The target was the DUF4183 domain-containing protein from Bacillales, possibly a single domain of it: MAASLINPNFKSKKYYVLASAGTITGSDLDLAANLFVDDNGAPITAFPNHAYFTLYINGMIQENGVATLTSSQLTILGGASLDGSDPIVLELGINF

The starting binder was a nanobody, numbered sequentially along its chain: EVQLVESGGGLVQAGGSLRLSCAASGFTSNILSDGWYRQAPGKQRVVVASIYPADVTKYANSVKGRFTISRDNAKNTVYLQMNSLKPEDTAVYYCARHYLRDGRFHSSWGQGTQVTVSS

Co-folded model of the target and the binder:
Amino acid sequence: MAASLINPNFKSKKYYVLASAGTITGSDLDLAANLFVDDNGAPITAFPNHAYFTLYINGMIQENGVATLTSSQLTILGGASLDGSDPIVLELGINF
Amino acid sequence: EVQLVESGGGLVQAGGSLRLSCAASGFTSNILSDGWYRQAPGKQRVVVASIYPADVTKYANSVKGRFTISRDNAKNTVYLQMNSLKPEDTAVYYCARHYLRDGRFHSSWGQGTQVTVSS
Repeated sequence: MAASLINPNFKSKKYYVLASAGTITGSDLDLAANLFVDDNGAPITAFPNHAYFTLYINGMIQENGVATLTSSQLTILGGASLDGSDPIVLELGINF
Repeated sequence: EVQLVESGGGLVQAGGSLRLSCAASGFTSNILSDGWYRQAPGKQRVVVASIYPADVTKYANSVKGRFTISRDNAKNTVYLQMNSLKPEDTAVYYCARHYLRDGRFHSSWGQGTQVTVSS
């Protein structure tokens, strides 16, 4: 009896923005999805559905409580204190 | 590599206008922002205007309403239209491009162009 191999249907998608692109609301930084580019450098209009997200600020992984994410916006709590040149990477784990 | 060449600087009387151009060559994809910066003698270089994906623009408070940044992607050129110039706008103006290449963040800078506004 031969065992079947099951390939998981999982993708990692990455999106890139500079902190300077966002809008400061109080102490928070709001980053509309249309400010991001994907791995091909193409602008996006919305973030896809995802199982989880991982946020990197200046190459440093952030705990989940630092940010909220909707299909149209990333909000970084306390992000008003970021330097405008700080690179931000959003990684989405996607089951499909 | 990205190379940036500024042009359009010069001497102008207060109240006048100039249009700066920044021609980019080489790698031209994955652009996170294009911007204009200026450095007055003895001072730090500061941002003047920036343009982001989806043509979102931002300006320093000192130039809002007088300066306009724009981009012509077909010509790979970024412009700064400067109106109602003041002696305080006198500086070397630099363009910069911030982009991704090979999974890394990069910045390229032009050589600068002098803008002098006489009173």

All structures and binding changes described here were computed predictions, not measurements.

The first mutant carried S107K in the binder's CDR3, where the serine had no steady contact with the target. The swap was computed to be favorable, and this mutant became the current lead. The lysine made no steady contact either, so the contacts did not explain the gain.

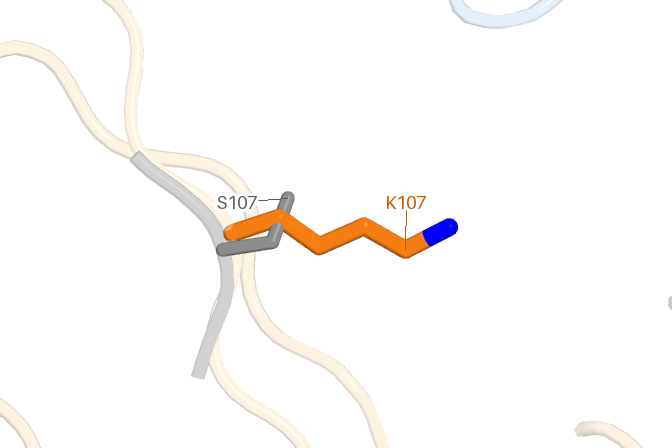
S107K, with the old side chain gray and the new one orange; target residues, blue in the close-ups, were too distant to draw here. Dashes in these pictures mark polar contacts in a single prediction; the text follows the consensus of the predictions, so the two can differ.

Y52T changed a CDR2 tyrosine that lay against target S20 and A21 and hydrogen-bonded to S20, including its backbone. Predicted affinity fell sharply, and the tyrosine was kept. The mutant could not be placed on the target with confidence, but threonine was probably too short to cover the surface that the ring had occupied.

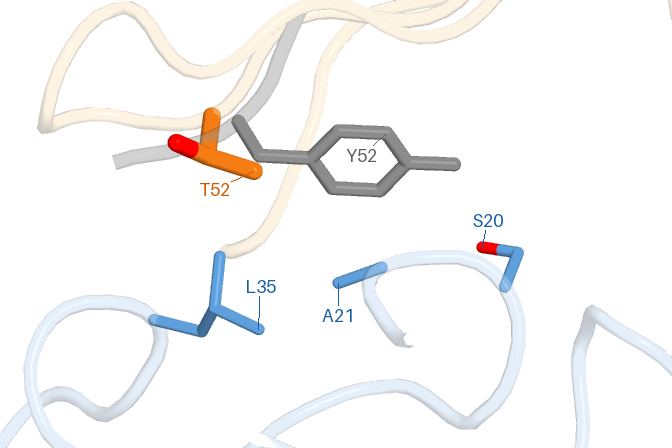
Y52T with target S20, A21 and L35.

In CDR1, N30G removed an asparagine that touched target G41 and hydrogen-bonded to its backbone. The modelled interface improved greatly, and the swap joined S107K in the current lead. G30 formed a backbone-to-backbone hydrogen bond with G41, while binder L32 and L100 both gained contact with target V37. Glycine allows backbone angles and close approaches that other residues resist, which may have let the loop settle against the target.

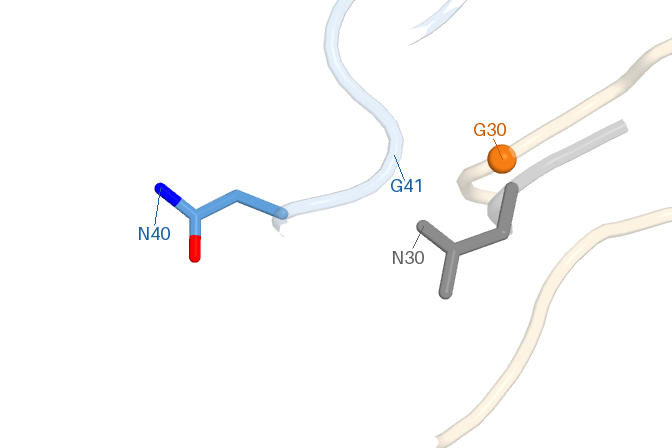
N30G beside target N40 and G41.

L100V shortened a CDR3 leucine that rested on target Y16 and V37. It was predicted to improve binding and was carried forward. The valine kept Y16 but no longer reached V37, and binder S29 gained a hydrogen bond to the backbone of target N40. A more compact hydrophobic side chain may have fitted better beside the Y16 ring.

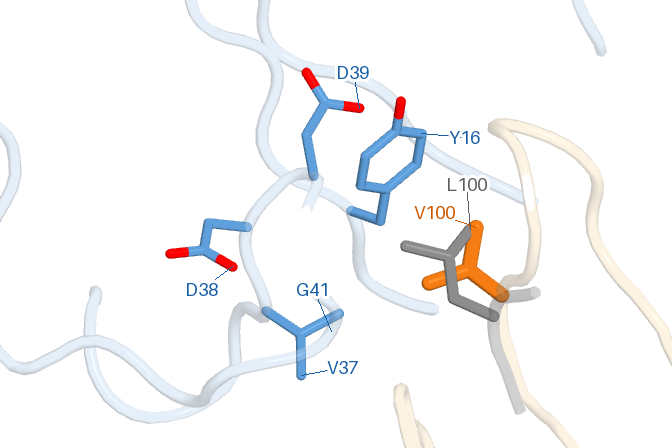
L100V among target Y16, V37, D38, D39 and G41.

A54N put an amide in place of a CDR2 alanine that contacted target N34. Predicted affinity stayed about level, so the swap was not kept. The asparagine still touched N34 and hydrogen-bonded to the backbone of target N34 and I44, while binder P53 reached target P43. New hydrogen bonds often only repay the cost of taking polar groups out of water, as may have happened here.

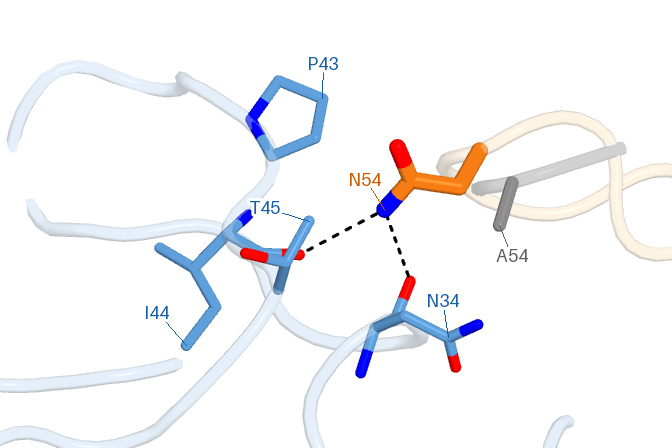
A54N with target N34, P43, I44 and T45.

A54G instead removed the methyl group of that alanine, next to target N34. The swap was computed to be neutral, and alanine stayed. Glycine only grazed N34, which suggested that this contact contributed little.

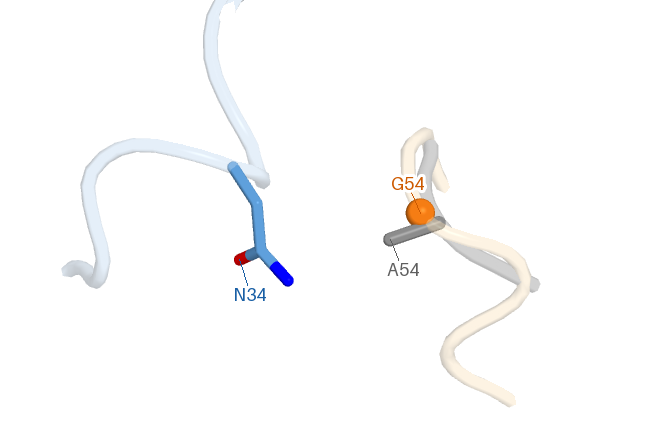
A54G next to target N34.

P53A replaced the neighboring CDR2 proline, which sat against target L35. The modelled interface was about as good as before, and the current lead was unchanged. Alanine also reached L35, so a small nonpolar side chain seemed sufficient without proline's rigid ring.

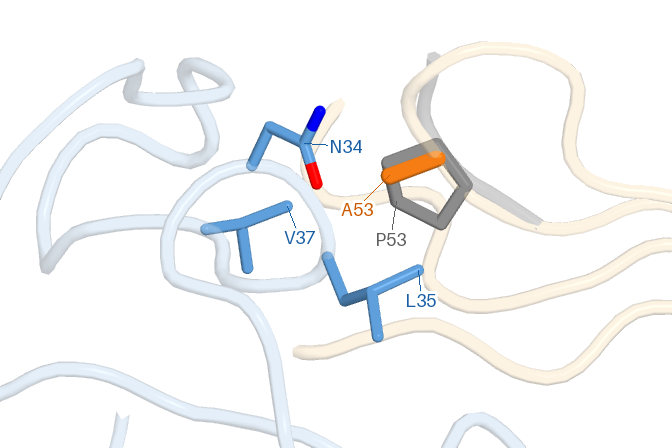
P53A near target N34, L35 and V37.

F105V exchanged a CDR3 phenylalanine that spanned Y16, L18, P87 and V89 on the target's strands. The mutant was expected to bind about equally well and was not adopted. Valine retained only P87, and the bond from binder S29 to target N40 disappeared. However, binder L32 gained target V17 and binder V100 gained target V37, which may have offset the losses.

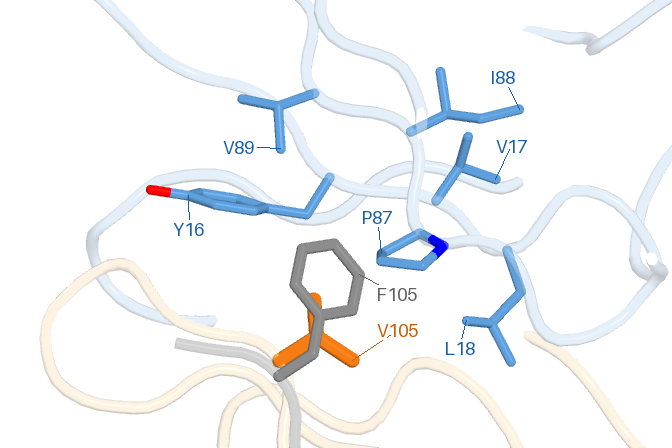
F105V with target Y16, L18, P87, V89 and their neighbors.

G30T added a branched side chain to the CDR1 glycine whose backbone bonded to that of target G41. The swap was computed to be strongly unfavorable and was dropped. Threonine touched target V37 and G41, and binder P53 also reached V37, but the backbone bond was gone. So were the contacts of binder S29, L32 and A54 with target N40, V37 and N34, respectively. Branching so near the backbone probably displaced the loop.

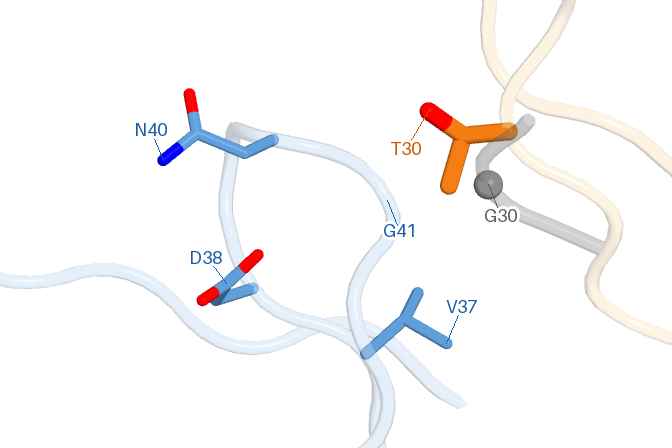
G30T among target V37, D38, N40 and G41.

Y52F removed the hydroxyl from the CDR2 tyrosine that covered target S20 and A21 and hydrogen-bonded to S20. Predicted affinity hardly moved, and the current lead kept tyrosine. Phenylalanine lost the hydrogen bonds but still lay against both helical residues. Set beside Y52T, this pointed to the aromatic ring as the important feature.

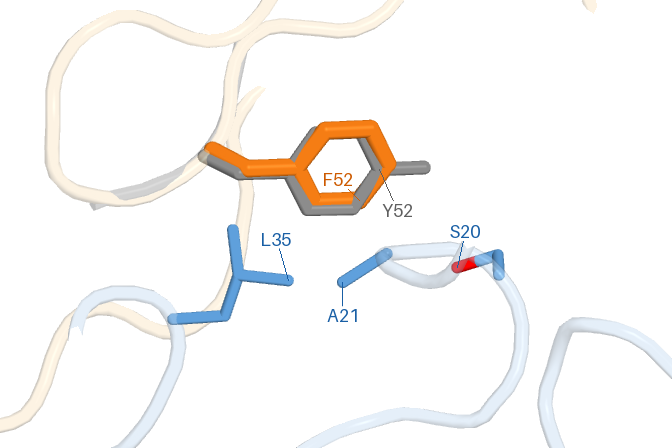
Y52F beside target S20, A21 and L35.

V100K placed a long, charged side chain where the CDR3 valine touched target Y16. The modelled interface deteriorated severely, so valine remained. Lysine contacted target Y16 and D39 and hydrogen-bonded to the D39 backbone, while binder S29 lost its bond to target N40. The cost of fitting a charge against a largely hydrophobic patch likely outweighed the added contacts.

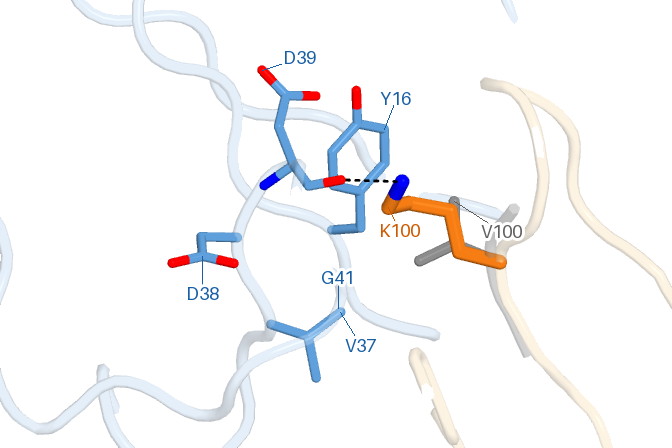
V100K with target Y16, V37, D38, D39 and G41.

S29E altered the CDR1 serine that hydrogen-bonded to the backbone of target N40. It was predicted to leave binding much the same and was not carried forward. Glutamate merely brushed target N40 and G41. The serine's bond therefore looked dispensable, and was unlikely by itself to explain the results at binder position 100.

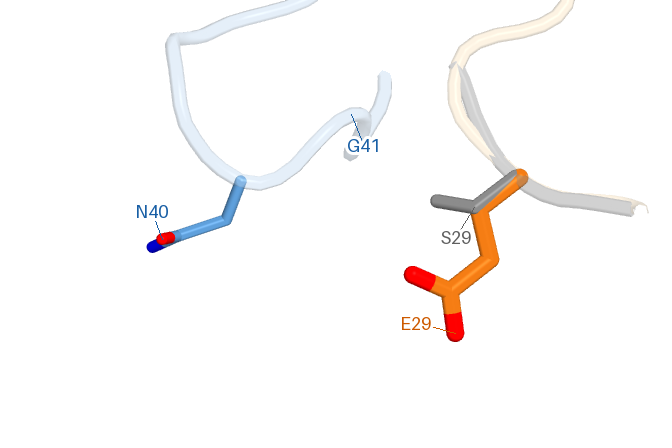
S29E near target N40 and G41.

S33V replaced a CDR1 serine that had only a glancing contact with target L18. The computed effect was negligible, and serine was retained. Valine touched L18 just as lightly, so its added hydrophobic surface apparently went unused.

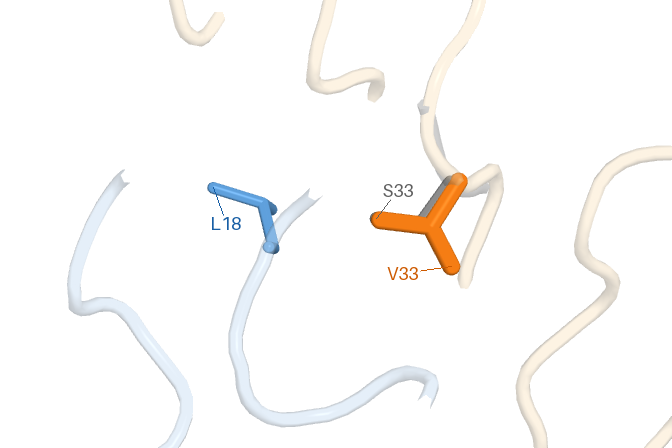
S33V next to target L18.

H106R changed a CDR3 histidine with no lasting target contact. Predicted affinity held steady, as did the current lead. Arginine also stayed clear of the target, consistent with a position outside the interface.

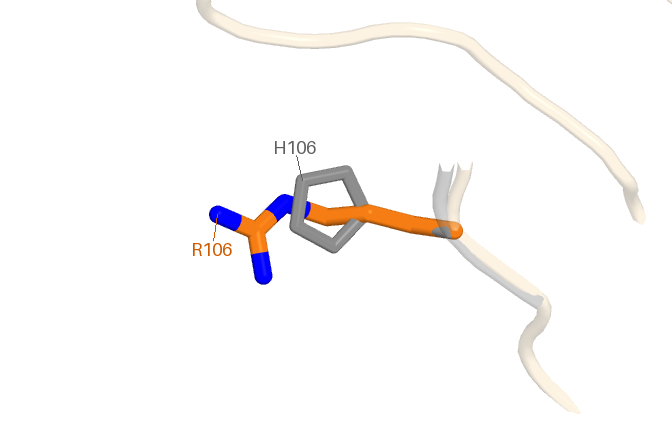
H106R, with no target residue near enough to draw.

G30L put leucine in place of the CDR1 glycine, whose backbone paired with target G41. This mutant was expected to be a weaker binder and was set aside. Leucine touched target Y16, D39, N40 and G41, and binder P53 and K58 gained contacts too. Yet the backbone bond vanished, along with the same binder S29, L32 and A54 contacts lost with threonine. Extra packing apparently could not make up for a shifted loop.

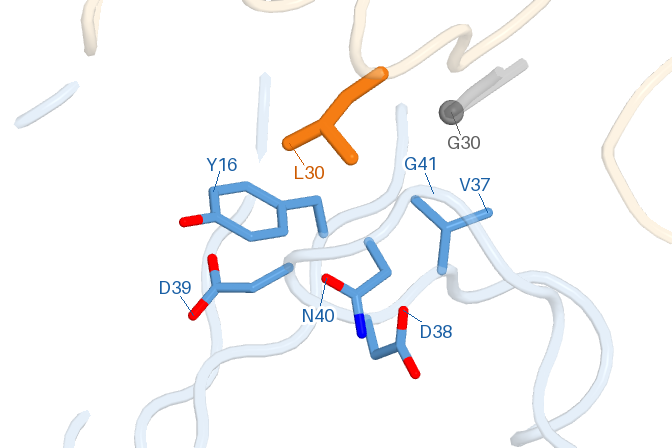
G30L among target Y16, V37, D38, D39, N40 and G41.

G30M gave the same glycine, the backbone partner of target G41, a flexible, unbranched side chain. The swap was predicted to impair binding, and glycine stayed. Methionine reached target Y16, D39 and G41, and binder P53 gained target V37, but the backbone bond and the same binder S29, L32 and A54 contacts were again lost. Since the smaller threonine had cost more than leucine or methionine, backbone geometry probably mattered more than bulk alone.

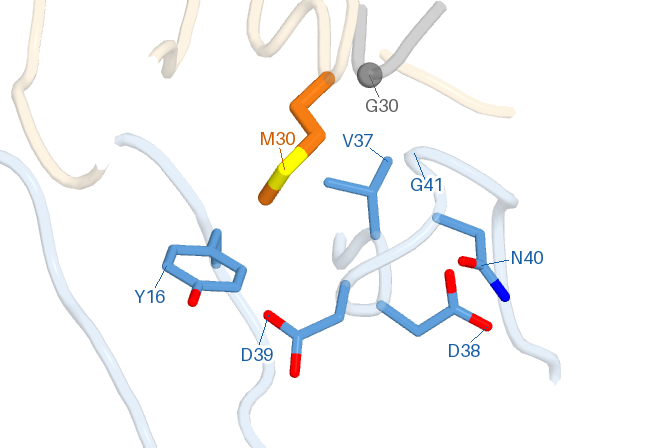
G30M with target Y16, V37, D38, D39, N40 and G41.

The best design of the series was N30G/L100V/S107K, which had a confidently modelled interface and was expected to be a much stronger binder than the start: EVQLVESGGGLVQAGGSLRLSCAASGFTSGILSDGWYRQAPGKQRVVVASIYPADVTKYANSVKGRFTISRDNAKNTVYLQMNSLKPEDTAVYYCARHYVRDGRFHKSWGQGTQVTVSS

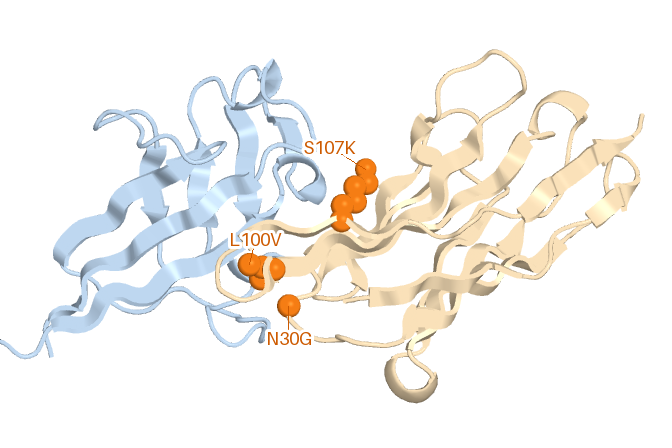
The final complex, with the target pale blue, the binder pale orange and the side chains that differ from the start as orange spheres.

Overall, the predictions favored a binder that met three parts of this target. Against the loop at target G41, they favored glycine at binder position 30, bonding backbone to backbone. Against the helix at target S20 and A21, they favored an aromatic ring at binder position 52, either tyrosine or phenylalanine. Beside target Y16, they favored a compact, nonpolar valine at binder position 100. Lysine was also preferred to serine at binder position 107, for no visible reason.

Binder L32, H98 and F105 covered the hydrophobic surface around target L18, binder V56 rested on target L35, and binder K58 bonded to the target backbone from S20 to G22. Of these, only F105 was varied, and it tolerated valine. Binder positions 29, 33, 53, 54 and 106 likewise accepted the swaps tried. The predictions disfavored every side chain tried at position 30, threonine in place of the ring at 52, and a longer side chain at 100, above all lysine, even when such swaps added contacts.